Mutating a nanobody against a PilZ domain-containing protein

The target is a PilZ domain-containing protein from Eubacteriales.

Target sequence, possibly a single domain: MDTNEEKRRIARAGYRIKGQAKYRDKFFKGEIINFSLTGFLFSSDAVIDVCEGEKLIILFQWDQEIRDMVSEITCTVIRKVKNILGLKFDVIDYDTLMYLKEKLIDITGDENKINDAFIQFIIGNKG

Starting nanobody, numbered sequentially along the chain: DVQLQASGGGSVQAGGSLRLSCVASQNVFSGYYAGWYRQVPGSQRERVALIFPFWDSYAGSVEGRFTISRDNAKNSIYLQMNNLKPEDSAVYYCRARDEGDYWGQGTQVTVSS

All structures and outcomes here are computed predictions rather than measurements, and real binding may differ.

Round 1. The starting nanobody is the first reference for comparison. Its F54, in the CDR2 loop, rests against target residues Q20, F27, F28 and K29. What's the verdict on F54E?

Result: Unfavourable, with much weaker predicted binding. The nanobody no longer has a reliable placement on the target. Glutamate could in principle pair with target K29, but it probably cannot replace the broad packing surface of an aromatic ring.

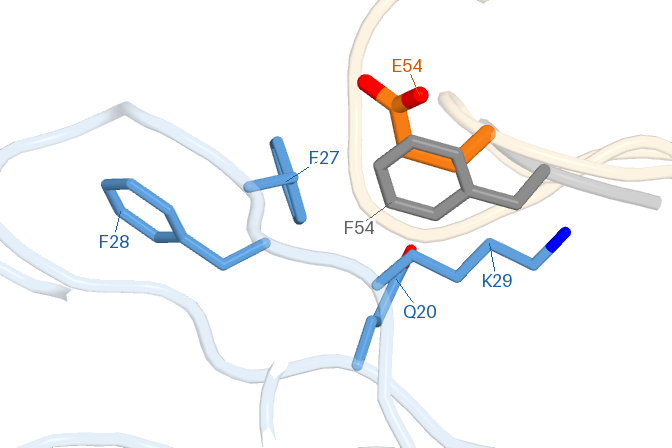
Binder mutation F54E, with the old side chain in gray, the new one in orange, and target Q20, F27, F28 and K29 in blue. In every panel, a dashed line is a polar contact in that particular model; only those that persist from model to model count as bonds in the text.

Round 2. Binder G31, in CDR1, only grazes target F27. Which direction does binding move with G31I?

Result: Sharply downward in the prediction, with no dependable bound arrangement. A branched side chain may not fit here, or the loop may need a backbone shape that glycine adopts more easily.

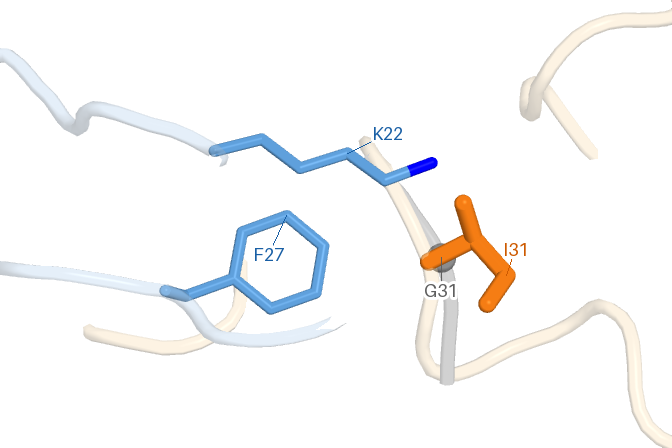
Binder mutation G31I beside target K22 and F27.

Round 3. Binder Y32, in CDR1, lies against target K22, F27, I57 and L59, and its backbone hydrogen-bonds to target Q20. Does Y32W raise, lower or preserve binding?

Result: It lowers predicted binding. Tryptophan keeps all these contacts and adds packing against target Q20, so the contacts alone do not explain the decline. The larger, rigid ring may fit less comfortably.

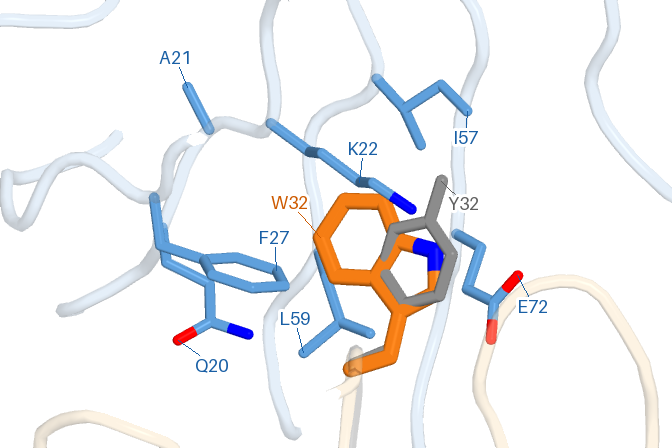
Binder mutation Y32W among target Q20, K22, F27, I57 and L59.

Round 4. The ring of binder F54 covers Q20, F27, F28 and K29 on the target's strands. What's the verdict on F54Y, which adds a hydroxyl?

Result: Unfavourable, with weaker binding expected. Tyrosine still meets target F27, F28 and K29 and hydrogen-bonds to the backbone of F27, while binder Y32 gains a hydrogen bond to target K22. However, the ring loses its packing against target Q20. The new bonds may not repay that loss and the cost of taking a hydroxyl out of water.

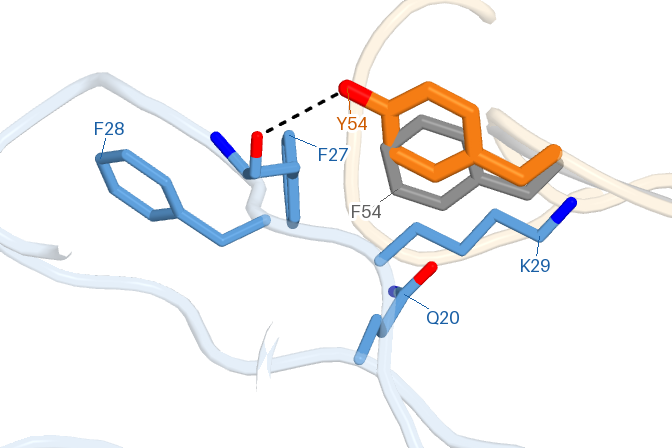
Binder mutation F54Y with target Q20, F27, F28 and K29.

Round 5. Binder E99, in CDR3, forms a salt bridge with target K22. Which direction does binding move with E99V?

Result: Downward, as modelled. Valine makes no lasting contact with the target. The missing salt bridge may contribute, but the cost could also come from valine itself, whose hydrophobic, branched side chain may suit this loop position poorly.

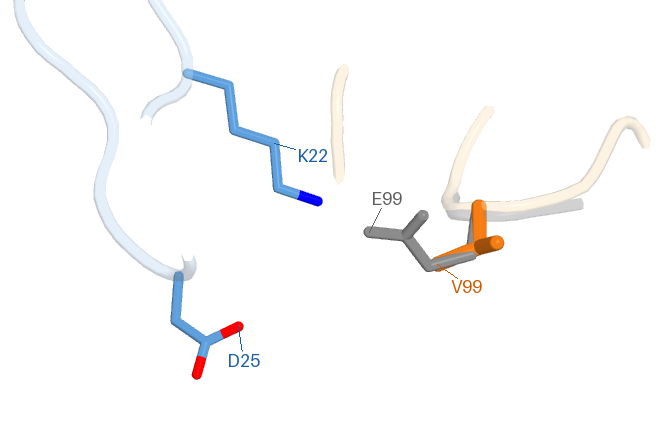
Binder mutation E99V with target K22 and D25.

Round 6. Binder F54 touches target Q20, F27, F28 and K29. Does F54K raise, lower or preserve binding?

Result: It greatly lowers predicted binding, and the nanobody's position becomes uncertain. Lysine has no flat face to lay on this patch, and its charge may be unwelcome near target K29. Since glutamate also fares badly, the missing ring is the likelier common cause.

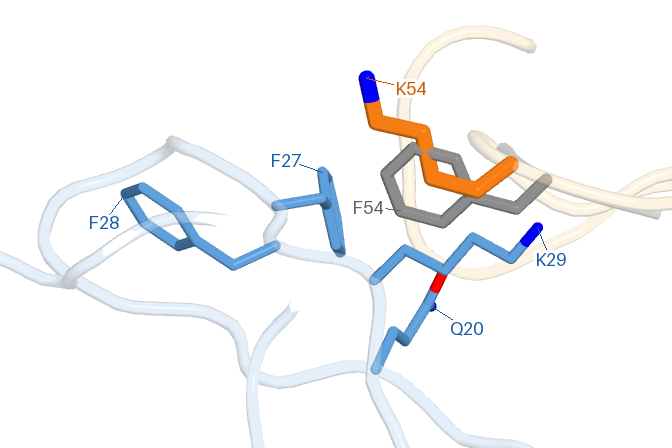
Binder mutation F54K beside target Q20, F27, F28 and K29.

Round 7. Binder Y32 contacts target K22, F27, I57 and L59, with a hydrogen bond from its backbone to target Q20. What's the verdict on Y32M?

Result: Favourable: predicted binding improves, and the Y32M design becomes the reference. Methionine keeps the backbone bond and the packing against target K22, F27 and L59, while trading I57 for E72. A flexible hydrophobic chain may settle among these residues more easily than the rigid rings of tyrosine or tryptophan.

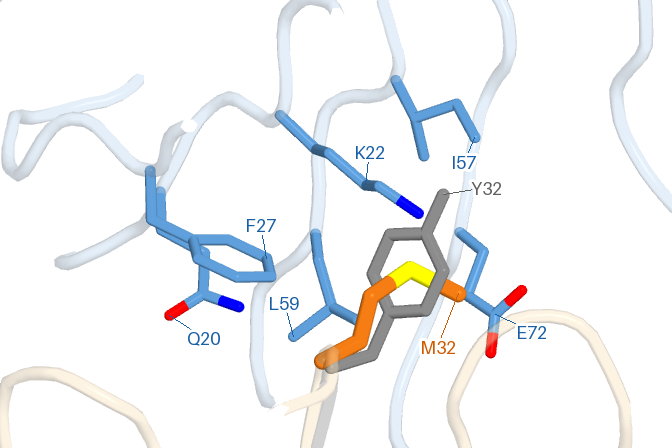
Binder mutation Y32M among target Q20, K22, F27, I57, L59 and E72.

Round 8. Binder R97, in CDR3, lies along target E72 and forms a salt bridge with it. Which direction does binding move with R97K?

Result: Downward, by prediction. Lysine keeps the salt bridge but loses the packing. This suggests that arginine's broad, flat tip contributes something beyond its positive charge.

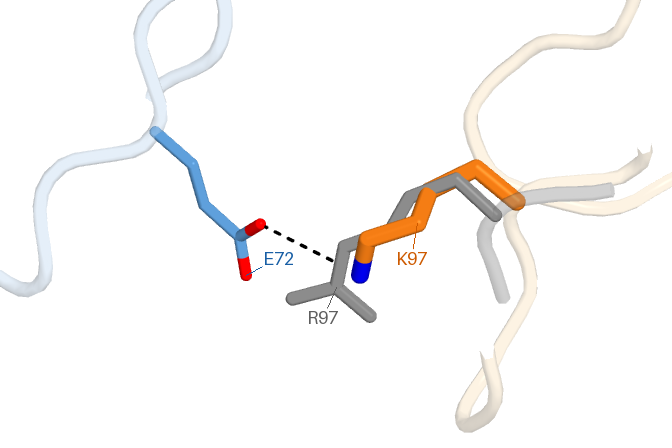
Binder mutation R97K next to target E72.

Round 9. In the current reference, binder F54 still sits against target Q20, F27, F28 and K29. Does F54L raise, lower or preserve binding?

Result: It lowers computed binding severely, leaving no trustworthy picture of the complex. Leucine is hydrophobic and uncharged, so those properties are apparently not enough. The reach and flatness of phenylalanine probably matter too.

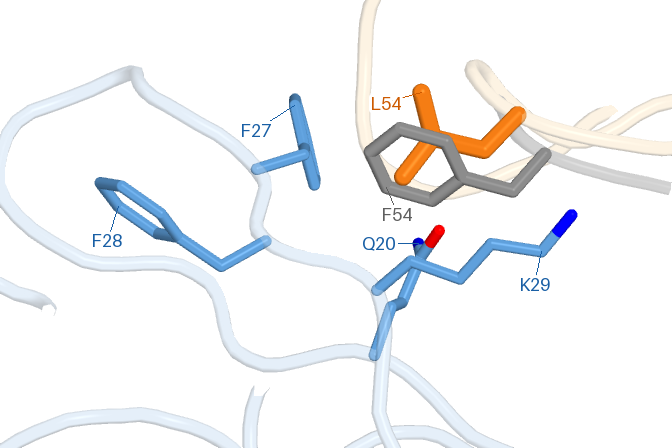
Binder mutation F54L with target Q20, F27, F28 and K29.

Round 10. Binder F54 has the same target partners as at the start: Q20, F27, F28 and K29. What's the verdict on F54E now that the binder carries M32?

Result: Unfavourable, with far weaker predicted binding and again no reliable placement. The gain at binder position 32 does not seem to reduce the dependence on this ring.

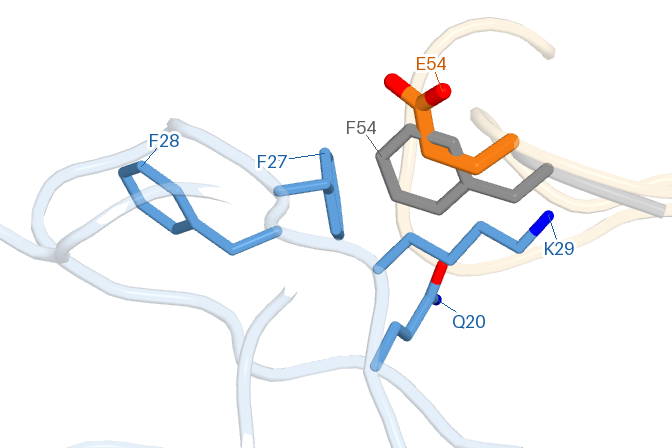
Binder mutation F54E, shown with target Q20, F27, F28 and K29.

Round 11. Binder E99 still pairs its negative charge with target K22. Which direction does binding move with E99S?

Result: Nowhere; predicted binding stays about flat, and the reference keeps E99. Serine has no persistent target contact, so the salt bridge appears dispensable here. A small polar residue may suit the loop better than valine, although the two were tested on different references.

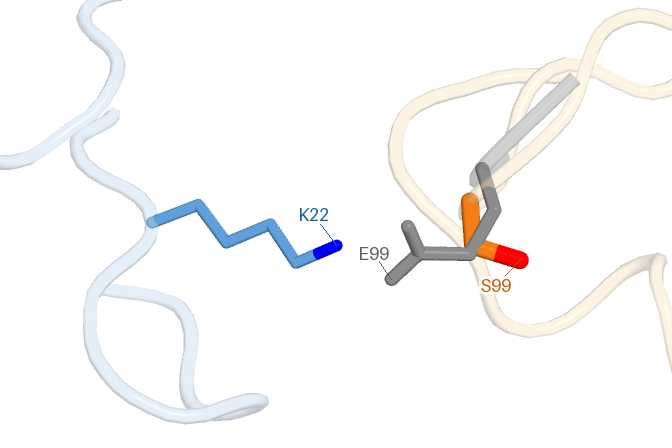
Binder mutation E99S with target K22.

Round 12. Binder F52, in CDR2, nestles against target L59, Q61 and V70. Does F52G raise, lower or preserve binding?

Result: It lowers expected binding by a wide margin, and no convincing bound position emerges. Removing the side chain probably uncovers the hydrophobic patch at target L59 and V70, and glycine may also loosen the loop.

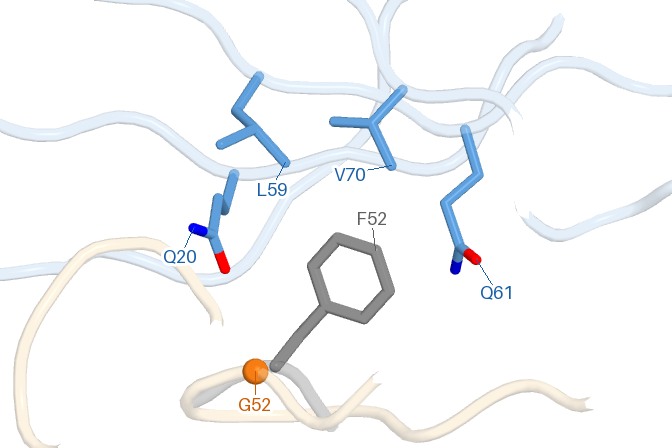
Binder mutation F52G among target Q20, L59, Q61 and V70.

Round 13. Binder S57, in CDR2, hydrogen-bonds to target Q61. What's the verdict on S57D?

Result: Unfavourable, with weaker modelled binding. Aspartate keeps a hydrogen bond to target Q61 and also presses against it, so lost contacts are not the explanation. Partly burying a charge beside a neutral partner may cost more than the extra contact returns.

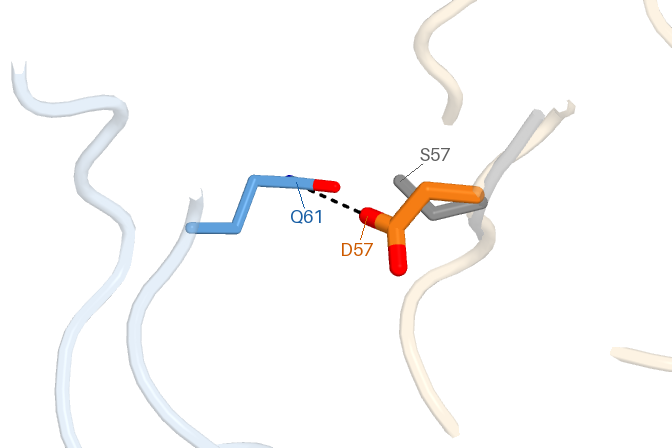
Binder mutation S57D next to target Q61.

Round 14. Binder P53, in CDR2, leans on target Q20 and F27. Which direction does binding move with P53L?

Result: Steeply downward in the prediction, with the binding orientation left in doubt. Leucine's branched, nonpolar end may crowd this spot or sit badly beside the polar target Q20, though there are no dependable contacts to confirm it.

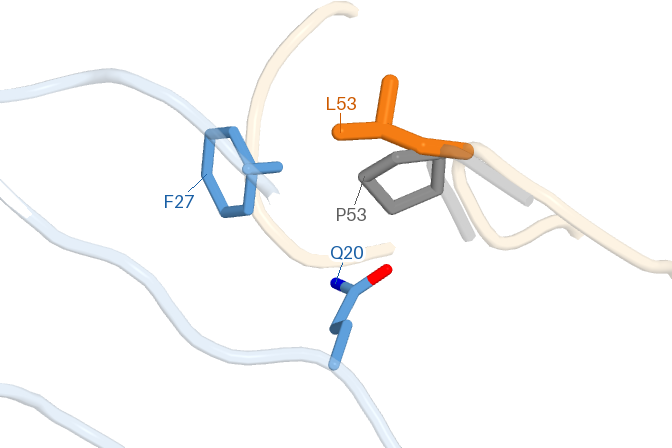
Binder mutation P53L beside target Q20 and F27.

Round 15. The ring of binder F52 meets target L59, Q61 and V70. Does F52Y raise, lower or preserve binding?

Result: It greatly lowers predicted binding. Tyrosine stays against target L59 and V70 but loses contact with Q61. Such a large penalty for one hydroxyl suggests a snug site with little room for an added polar group.

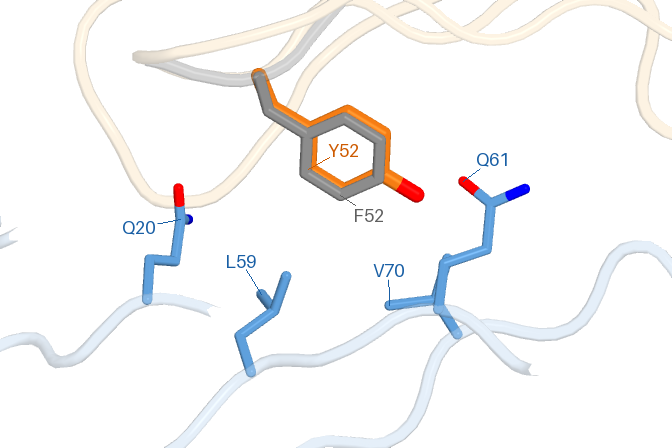
Binder mutation F52Y among target Q20, L59, Q61 and V70.

Round 16. Binder P53 sits between the two CDR2 phenylalanines and touches target Q20 and F27. What's the verdict on P53Q?

Result: Favourable: binding is predicted to improve, and the design with Y32M and P53Q becomes the reference. Glutamine keeps both contacts, and its backbone adds a hydrogen bond to target Q20. Proline has no backbone NH to donate, so replacing it may enable this bond. Leucine also has that NH, which suggests that the fit of glutamine's side chain matters as well.

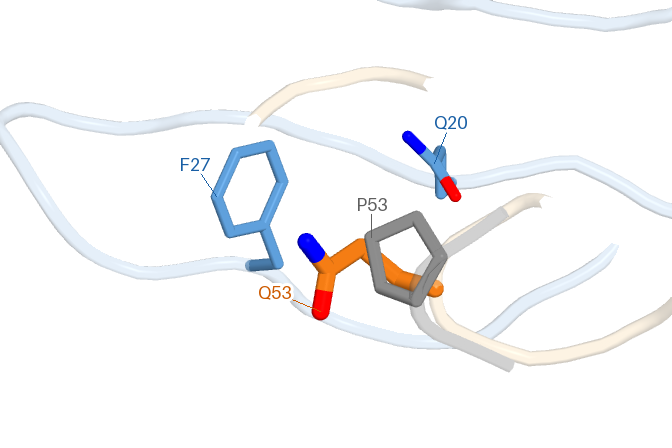
Binder mutation P53Q beside target Q20 and F27.

Round 17. Binder Q53 rests against target Q20 and F27 and bonds to Q20 through its own backbone. Which direction does binding move with Q53A?

Result: Far downward, as computed. Alanine retains the backbone bond and the contact with target F27 but loses the packing against Q20, and binder M32 also loses touch with target F27. The backbone bond alone thus seems insufficient. Glutamine's longer side chain probably fills space and helps seat nearby residues.

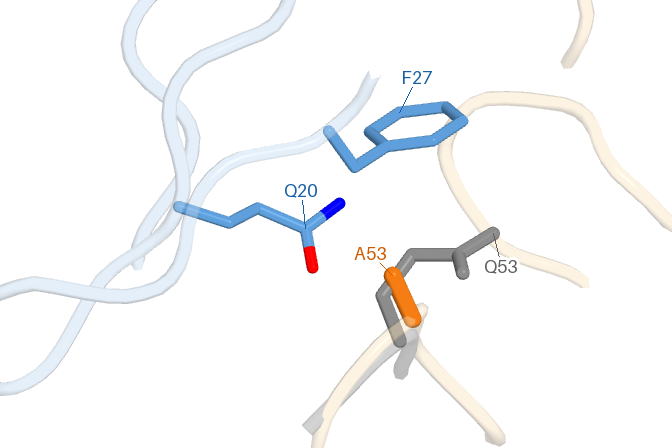
Binder mutation Q53A with target Q20 and F27.

Round 18. Binder F54, now next to Q53, still spans target Q20, F27, F28 and K29. Does F54R raise, lower or preserve binding?

Result: It lowers predicted binding drastically, and the nanobody cannot be placed with confidence. Arginine has a flat tip, but that tip is charged and carried on a flexible chain, which probably makes it a poor substitute for a nonpolar ring.

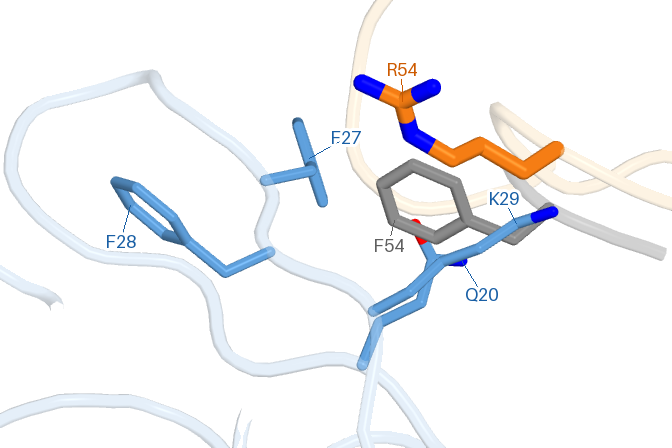
Binder mutation F54R beside target Q20, F27, F28 and K29.

The best design overall carries Y32M and P53Q. It is predicted to bind far better than the starting nanobody, with moderate confidence in the modelled interface.

Final nanobody: DVQLQASGGGSVQAGGSLRLSCVASQNVFSGMYAGWYRQVPGSQRERVALIFQFWDSYAGSVEGRFTISRDNAKNSIYLQMNNLKPEDSAVYYCRARDEGDYWGQGTQVTVSS

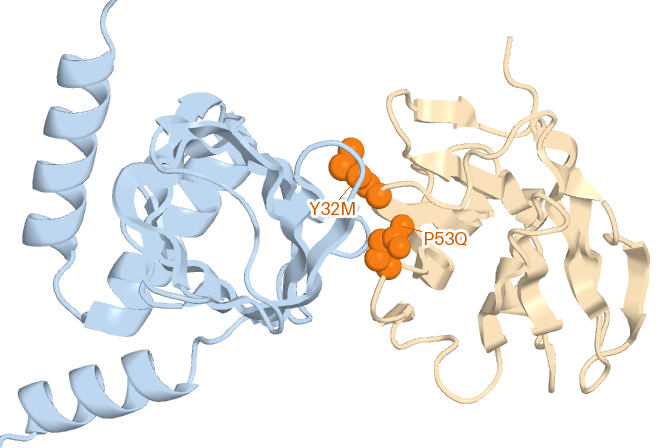
The whole final complex, with the target in pale blue, the binder in pale orange, and the changed binder side chains M32 and Q53 as orange spheres.

Against this target, the predictions favour a binder that fits closely over the strands bearing Q20, F27 and L59, with CDR2 doing much of the work. They favour phenylalanine at binder position 54, against target Q20, F27, F28 and K29, and at position 52, against target L59, Q61 and V70. Among the residues tried, glutamine does best at binder position 53 and flexible methionine at position 32. Both touch target F27 and bond through their backbones to target Q20.

Around this core, the predictions favour keeping binder G31, a small neutral S57 to bond with target Q61, and R97 to pair with target E72. Binder E99 seems less important, since serine is tolerated and its salt bridge is absent from the final model. Binder Y33, R47 and W55 also touch the target, but their preferences are untested.

The changes to avoid in the binder, according to the predictions, are charged residues or leucine at 54, an added hydroxyl on either phenylalanine, glycine at 52, and leucine or alanine at 53. Isoleucine at 31 is also very costly, while tryptophan at 32, aspartate at 57, lysine at 97 and valine at 99 carry smaller penalties.